# Mutating a nanobody against the chemotaxis protein CheW

The target was the purine-binding chemotaxis protein CheW from Rhodobacterales: MWQPWPAGRLPNGLNGNRQHKGMRMTKASRQSSSYEMVLIFRLSGEAFAISVSRVHEILDPIPVTEVPNATAFAPALVNVRGAIVPLIDIRQRLRMQPERPSNSTRLVVLELPVAGIPTRLAIMTDAVEEVAETDISALEPIPDLGSRWPEQYVSGVIRHGSDLAIFLDTENLFCPDPERAA

The starting nanobody, numbered sequentially along its chain, was: QVQLVESGGGLVQAGGSLRLSCAASRRYLSLLAVAWFRQAPGKEREFVAKISSSGGSTTYGDSVKGRFTISRDKGKNTVYLQMDSLKPEDTAVYYCAAGYTDSGLEDPGGPNYWGQGTQVTVSS

The two are predicted to dock like this:
Amino acid sequence: MWQPWPAGRLPNGLNGNRQHKGMRMTKASRQSSSYEMVLIFRLSGEAFAISVSRVHEILDPIPVTEVPNATAFAPALVNVRGAIVPLIDIRQRLRMQPERPSNSTRLVVLELPVAGIPTRLAIMTDAVEEVAETDISALEPIPDLGSRWPEQYVSGVIRHGSDLAIFLDTENLFCPDPERAA
Amino acid sequence: QVQLVESGGGLVQAGGSLRLSCAASRRYLSLLAVAWFRQAPGKEREFVAKISSSGGSTTYGDSVKGRFTISRDKGKNTVYLQMDSLKPEDTAVYYCAAGYTDSGLEDPGGPNYWGQGTQVTVSS
């Protein structure tokens, strides 16, 4: 008879999206959902981008605990205010070399599904440059100059000033088993 | 683009209180560490206070310790500067500034983003 709403909160209709105001999916509503905020960061001089929706926190570097017999993908742990978070080495998957830390080095803590499971993990970046709004419906094809990046890890490119930033496929990039990601 | 907007400035009597607010366009302040600076006429921009993105770490300039309090709301999208026991020498334009971590935010060259400032005037 009486059906409870989850957690006893205010009635939550759907996703609270503005399109309900117009009663239908209008052009403006669809165009509005094509934009995302992205975090732009550097690895070895190359600019990369991920959706801000995947970013939990940005930190200065903190002590890293290497894990004996760990995979190359997840070789270490960091302690983020008491929470143990795996440090993922995405440079190897992107065919990049290690870099020495600098004053611009930043730890980026992410939250995203890994094999369908909500997971918190971290990456070490050479710098974090900006948060920018980007039209993800207009991603450009990856420049085919030497196939630097494995295609399964990249969704496309976006413009970043006079540079290009590589928009990463975070689901594939952070999948522990590369064969399953493909 | 992140755009910082200050509010809450105005005229107040010495010994009074005022609360400044800083917000960012599109609610991205929750990822940013925030600092307040101030600049009195003819003076260099002075560090006032900073707060980490999580809200767990705060730092104050010596001239405001014990009188000013920096904080974030529960959603971490608004940062406040509560200014108590105000003095005429607190008169300045107050600027909200932000960076991705709180490292180097005491230095005017450290922040990635700046607001346009809000005037605070403390009368004798």
């Amino acid at each position: 008879m009486w059906q409870p709403w989850p957690a006893g909160r205010l009635p939550n209709g759907l996703n609270g999206n503005r399109q309900h105001k117009g009663m239908r999916m209008t052009k403006a509503s669809r165009q509005s959902s094509s934009y995302e905020m992205v975090l732009i960061f550097r690895l070895s001089g190359e600019a990369f981008a991920i959706s801000v929706s995947r970013v939990h926190e940005i930190l200065d570097p903190i002590p890293v605990t290497e894990v004996p017999n760990a995979t190359a993908f997840a070789p270490a742990l960091v302690n983020v205010r008491g929470a143990i978070v795996p440090l993922i080495d995405i440079r190897q998957r992107l065919r990049m070399q290690p870099e020495r830390p600098s004053n611009s080095t930043r730890l980026v803590v992410l939250e995203l599904p890994v094999a369908g499971i909500p997971t918190r993990l971290a990456i070490m970046t050479d710098a974090v440059e900006e948060v920018a709004e980007t039209d993800i419906s207009a991603l450009e094809p990856i420049p085919d100059l030497g196939s630097r990046w494995p295609e399964q890890y990249v969704s496309g490119v976006i413009r970043h000033g006079s540079d290009l930033a590589i928009f990463l496929d975070t689901e594939n990039l952070f999948c522990p088993d590369p064969e399953r990601a493909a | 683009q992140v755009q910082l907007v200050e509010s809450g400035g105005g005229l107040v009597q010495a010994g009074g209180s005022l609360r400044l607010s800083c917000a960012a366009s599109r609610r991205y302040l929750s990822l940013l560490a925030v600092a307040w600076f101030r600049q009195a006429p003819g003076k260099e921009r002075e560090f006032v206070a900073k707060i980490s993105s999580s809200g767990g770490s705060t730092t104050y300039g010596d001239s405001v310790k014990g009188r000013f309090t920096i904080s974030r709301d529960k959603g971490k999208n608004t940062v406040y500067l509560q200014m108590d026991s105000l003095k005429p020498e607190d008169t300045a334009v107050y600027y909200c500034a932000a960076g991705y971590t709180d490292s180097g935010l005491e230095d005017p060259g450290g922040p990635n983003y700046w607001g346009q400032g809000t005037q605070v005037t403390v009368s004798s």

All structures and binding effects described here are computational predictions, not measurements.

## Step 1. Y100V

Y100V was predicted to give a much worse binder than the starting design, the first reference. Tyr100, in the binder's CDR3, had packed against the target's Ile58, Val128, Glu129 and Glu130 and hydrogen-bonded to the backbone of Val131. With valine, no reliable pose emerged, perhaps because a short, branched side chain could not cover that surface.

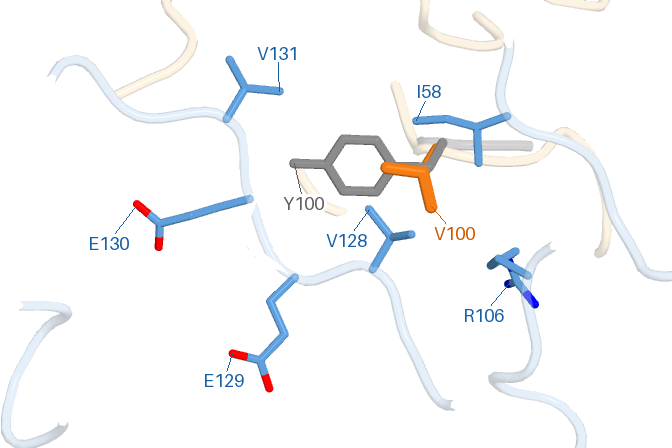
Y100V laid onto the earlier pose near target Ile58 and Val128 to Val131, with the old side chain gray, the new one orange and target residues blue. Dashes in these pictures mark polar contacts in a single prediction; the discussion ignores those that don't recur across predictions.

## Step 2. D102R

In the modelled complex, D102R reduced affinity. Asp102 of CDR3 had lain close to the target's Asp60, so reversing its charge might have relieved a repulsion. Yet the arginine variant could not be placed with confidence, a result that charge alone did not explain.

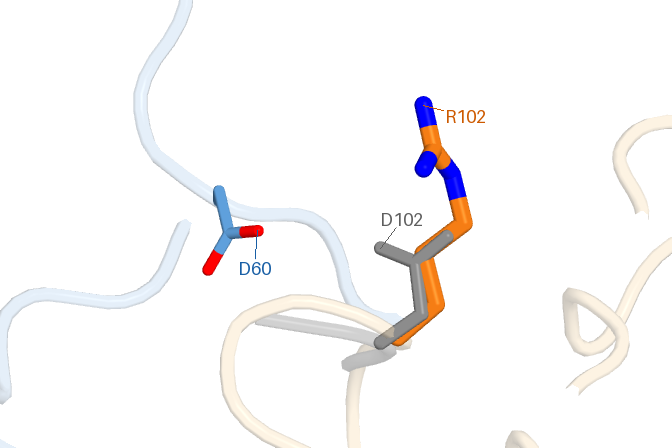
D102R beside target Asp60.

## Step 3. S54H

Predicted binding improved with S54H. Ser54, in CDR2, had only grazed the target's Glu57 and Arg81, whereas histidine packed against Arg81 in a shifted pose. Its flat ring probably offered the arginine more surface than serine could. This variant became the reference.

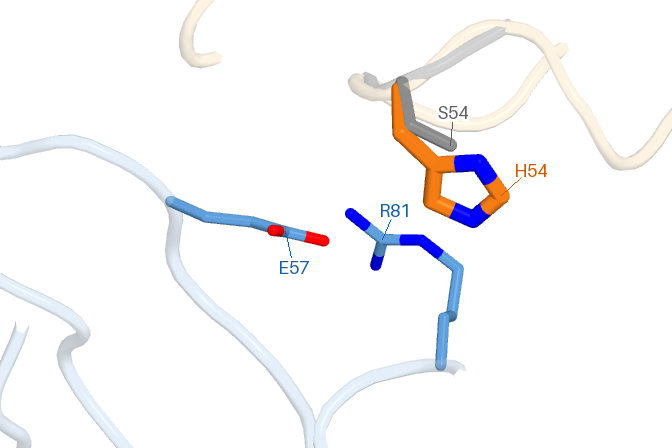
S54H near target Glu57 and Arg81, with the old binder laid onto the new pose.

## Step 4. Y100R

The Y100R variant was expected to lose much of its affinity. In the reference, Tyr100 retained its packing and hydrogen-bonded to the backbones of the target's Glu130 and Val131. Arginine left the binding mode uncertain despite the nearby glutamates, suggesting that ring shape mattered more here than complementary charge.

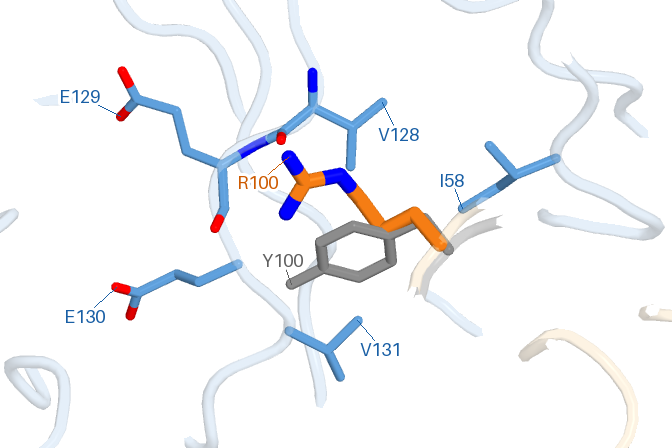
Y100R laid onto the earlier pose, near target Ile58 and Val128 to Val131.

## Step 5. Y100L

Y100L was also computed to be a far poorer binder. No dependable complex replaced the one in which tyrosine lay against the target's Ile58 and Val128 to Glu130. Leucine is hydrophobic and longer than valine, but apparently it was no substitute for a flat ring.

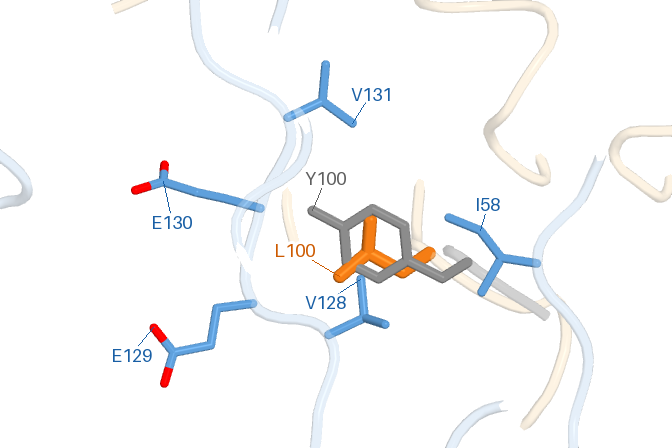
Y100L beside target Ile58 and Val128 to Val131.

## Step 6. H54Y

H54Y was an affinity-reducing mutation in the prediction. Tyrosine packed against the target's Arg81, as histidine had, although the pose moved. The contacts did not account for the loss, but the larger ring may have fitted this site less well.

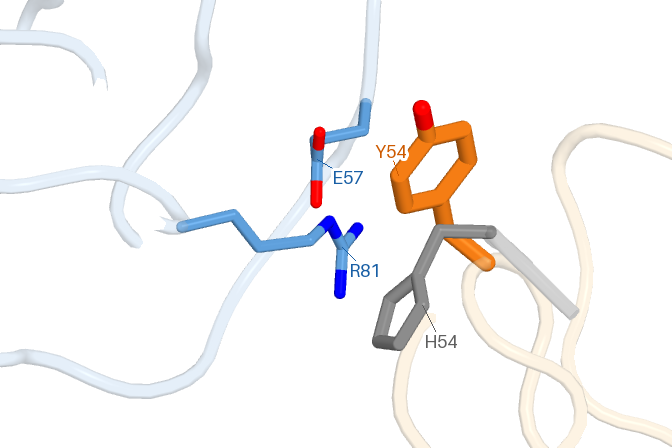
H54Y near target Glu57 and Arg81.

## Step 7. T101D

Modelled binding was severely impaired by T101D. Thr101 of CDR3 had rested on the target's Ile58, Leu59 and Asp60 and formed a hydrogen bond with Asp60. The aspartate variant had no credible pose, plausibly because it brought a negative charge next to Asp60 and two hydrophobic residues.

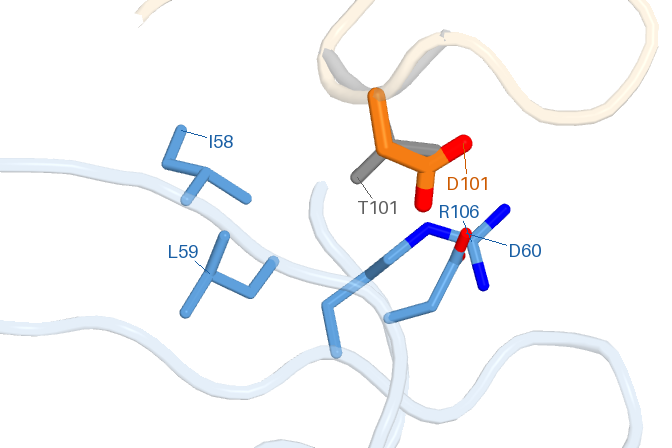
T101D laid onto the earlier pose, near target Ile58, Leu59, Asp60 and Arg106.

## Step 8. Y100F

The Y100F variant was predicted to gain a great deal of affinity. The pose shifted and the backbone hydrogen bonds disappeared, but phenylalanine kept tyrosine's packing partners and added the target's Leu39 and Val131. Removing the hydroxyl probably let the ring settle more fully against nonpolar surface. The new reference carried S54H/Y100F.

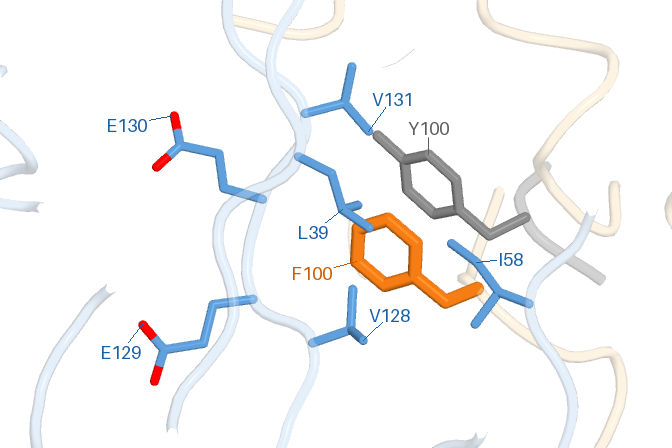
Y100F among target Leu39, Ile58 and Val128 to Val131.

## Step 9. T101V

T101V was probably neutral for binding, according to the prediction. Valine, similar to threonine in shape, gave up the hydrogen bond to the target's Asp60 but kept the packing on Ile58, Leu59 and Asp60 and reached Arg106 in an altered pose. The loss and gain may have balanced, and the reference kept Thr101.

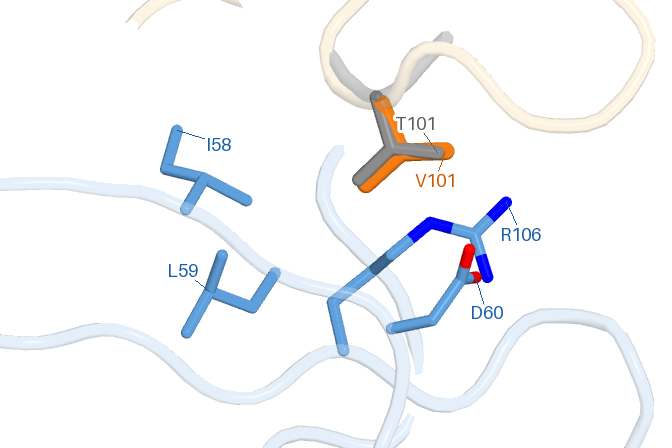
T101V beside target Ile58, Leu59, Asp60 and Arg106.

## Step 10. H54S/F100Y/T101I

Together, H54S/F100Y/T101I sharply reduced computed affinity. The reference's contacts with the target's Arg81, the strand around Val128 and the segment from Ile58 to Asp60 gave way to an unresolved binding mode. Two of the mutations reversed earlier gains, so the loss could not be assigned to isoleucine alone, although its extra bulk may have contributed.

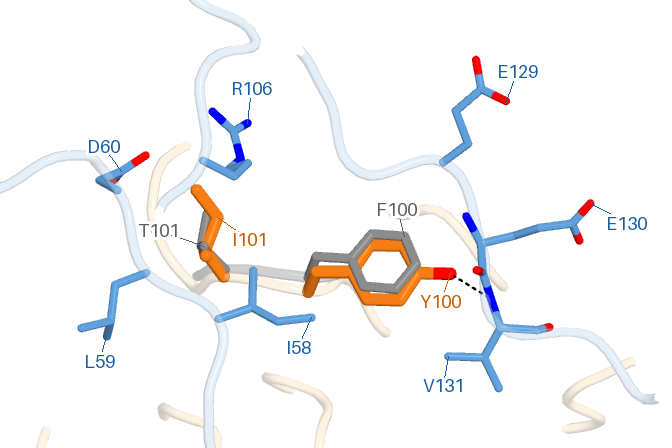
F100Y and T101I near target Ile58 to Asp60, Arg106 and Glu129 to Val131.

## Step 11. Y28F

Predicted binding was essentially unchanged by Y28F. Tyr28, in CDR1, had packed against the target's Met37 and Val131, while phenylalanine kept only Val131 as the pose adjusted. Neither the hydroxyl nor this contact with Met37 seemed essential. The reference retained tyrosine.

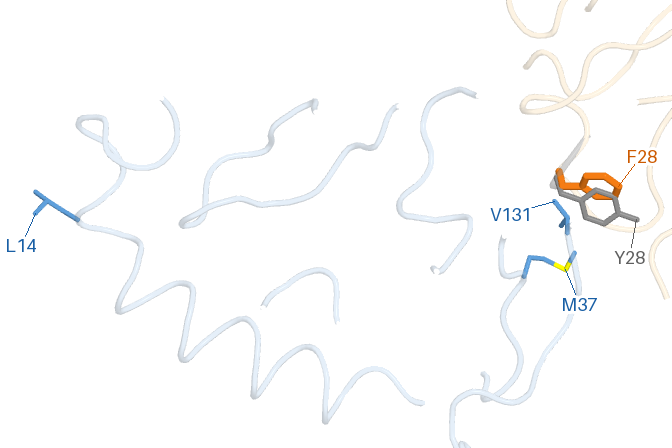
Y28F near target Leu14, Met37 and Val131.

## Step 12. Y113I

The Y113I variant was expected to lose affinity. Tyr113 of CDR3 had hydrogen-bonded to the backbone of the target's Val131, but isoleucine made no persistent contact, and the pose changed. A shorter side chain without a polar group presumably could not replace that bond.

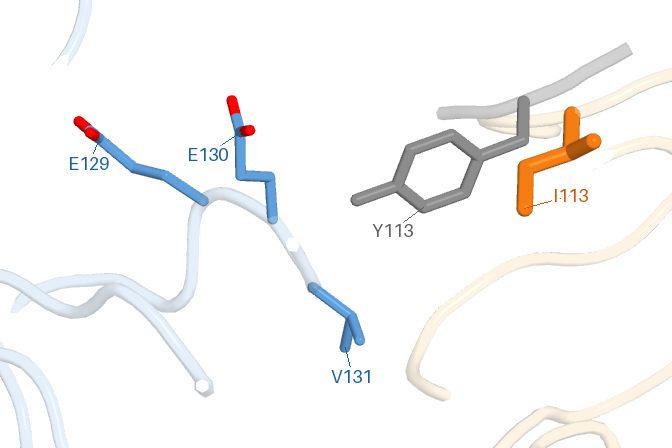
Y113I near target Glu129, Glu130 and Val131.

## Step 13. L31S/F100W/T101S

L31S/F100W/T101S was predicted to make a much weaker binder. Leu31 of CDR1 had packed on the target's Val52 and Val55, while Phe100 and Thr101 met Ile58 and its neighbors. The variant could not be positioned reliably. The serines may have removed useful packing, or tryptophan may have been too large, but these effects could not be separated.

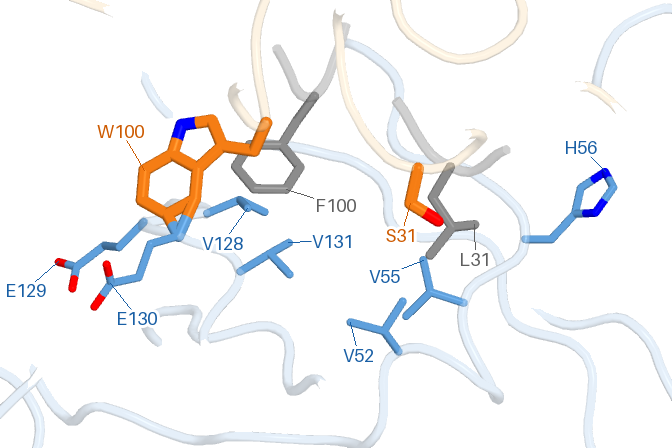
F100W and L31S near target Val52, Val55, His56 and Val128 to Val131.

## Step 14. L31I/A33P/T101V

In the modelled complex, L31I/A33P/T101V enhanced affinity. Ile31 kept leucine's contacts with the target's Val52 and Val55, and Val101 again exchanged the Asp60 hydrogen bond for packing on Arg106. Neither alanine nor proline at position 33 made steady contact with the target. As the pose shifted, Phe100 lost its contact with Val131, and Asp102 was no longer close to Asp60.

Proline may have stiffened CDR1, and separating the two aspartates may have eased repulsion. T101V alone had been neutral, however, and the other two mutations were not tested singly, so none could be given the credit. All three entered the reference.

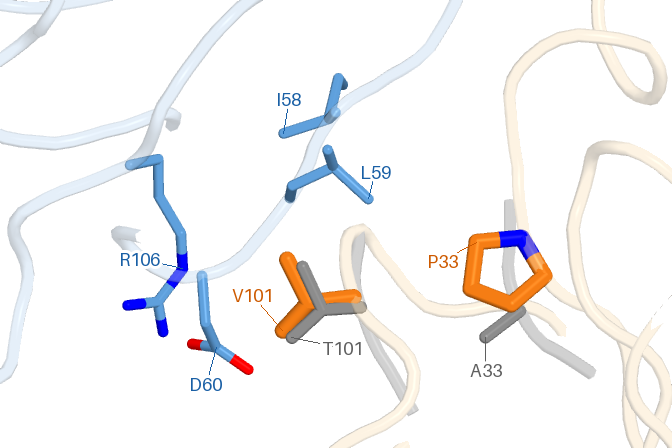
T101V and A33P, shown with target Ile58, Leu59, Asp60 and Arg106.

## Step 15. F100G

Computed binding was greatly impaired by F100G. Glycine removed the ring that had packed against the target's Ile58, Val128, Glu129 and Glu130, and no convincing pose remained. The lost surface, perhaps with added loop flexibility, was the likely cause. The reference was kept.

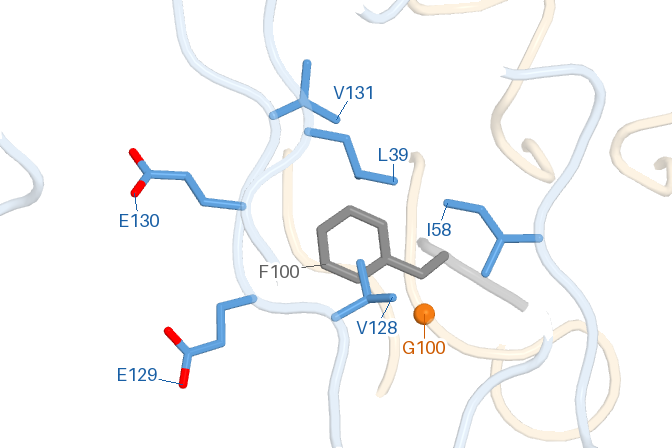
F100G laid onto the earlier pose, near target Leu39, Ile58 and Val128 to Val131.

## The final design and what CheW favored

The best design, from step 14, carried L31I/A33P/S54H/Y100F/T101V. It had a confidently modelled interface and was predicted to bind far better than the starting nanobody.

Its sequence was: QVQLVESGGGLVQAGGSLRLSCAASRRYLSILPVAWFRQAPGKEREFVAKISSHGGSTTYGDSVKGRFTISRDKGKNTVYLQMDSLKPEDTAVYYCAAGFVDSGLEDPGGPNYWGQGTQVTVSS

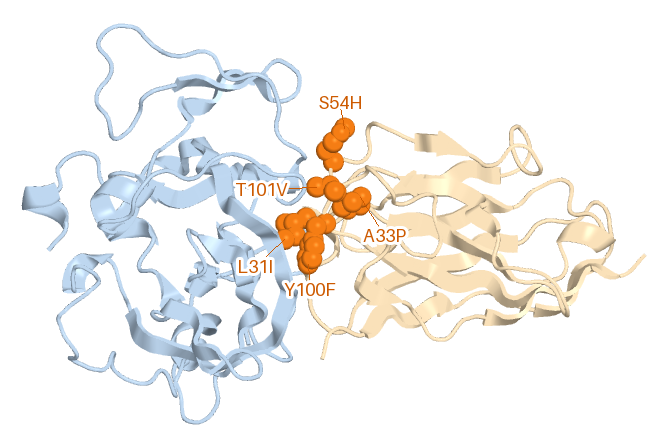
The final complex, with the target pale blue, the binder pale orange and side chains that differ from the start as orange spheres.

Above all, the predictions favored phenylalanine at binder position 100, against the target's Ile58 and Val128 to Glu130. Tyrosine served less well, and valine, leucine, arginine and glycine were strongly disfavored. At position 101, they favored a small, branched, uncharged residue, threonine or valine, against Ile58 to Asp60, and strongly disfavored aspartate.

Around this center, they favored histidine over serine or tyrosine at position 54, facing Arg81, and tyrosine over isoleucine at position 113, bonding to the Val131 backbone. Either tyrosine or phenylalanine suited position 28, and the better designs had leucine or isoleucine at position 31, against Val52 and Val55. The final model also included a salt bridge from binder Arg26 to Glu133, packing of binder Leu32 on Val131 and a hydrogen bond from binder Ser103 to Asp60, none of which was tested by mutation.

Arginine at position 100 or 102 lowered predicted affinity despite the nearby acidic residues. Overall, the predictions favored well-fitted rings and compact nonpolar packing over added charge.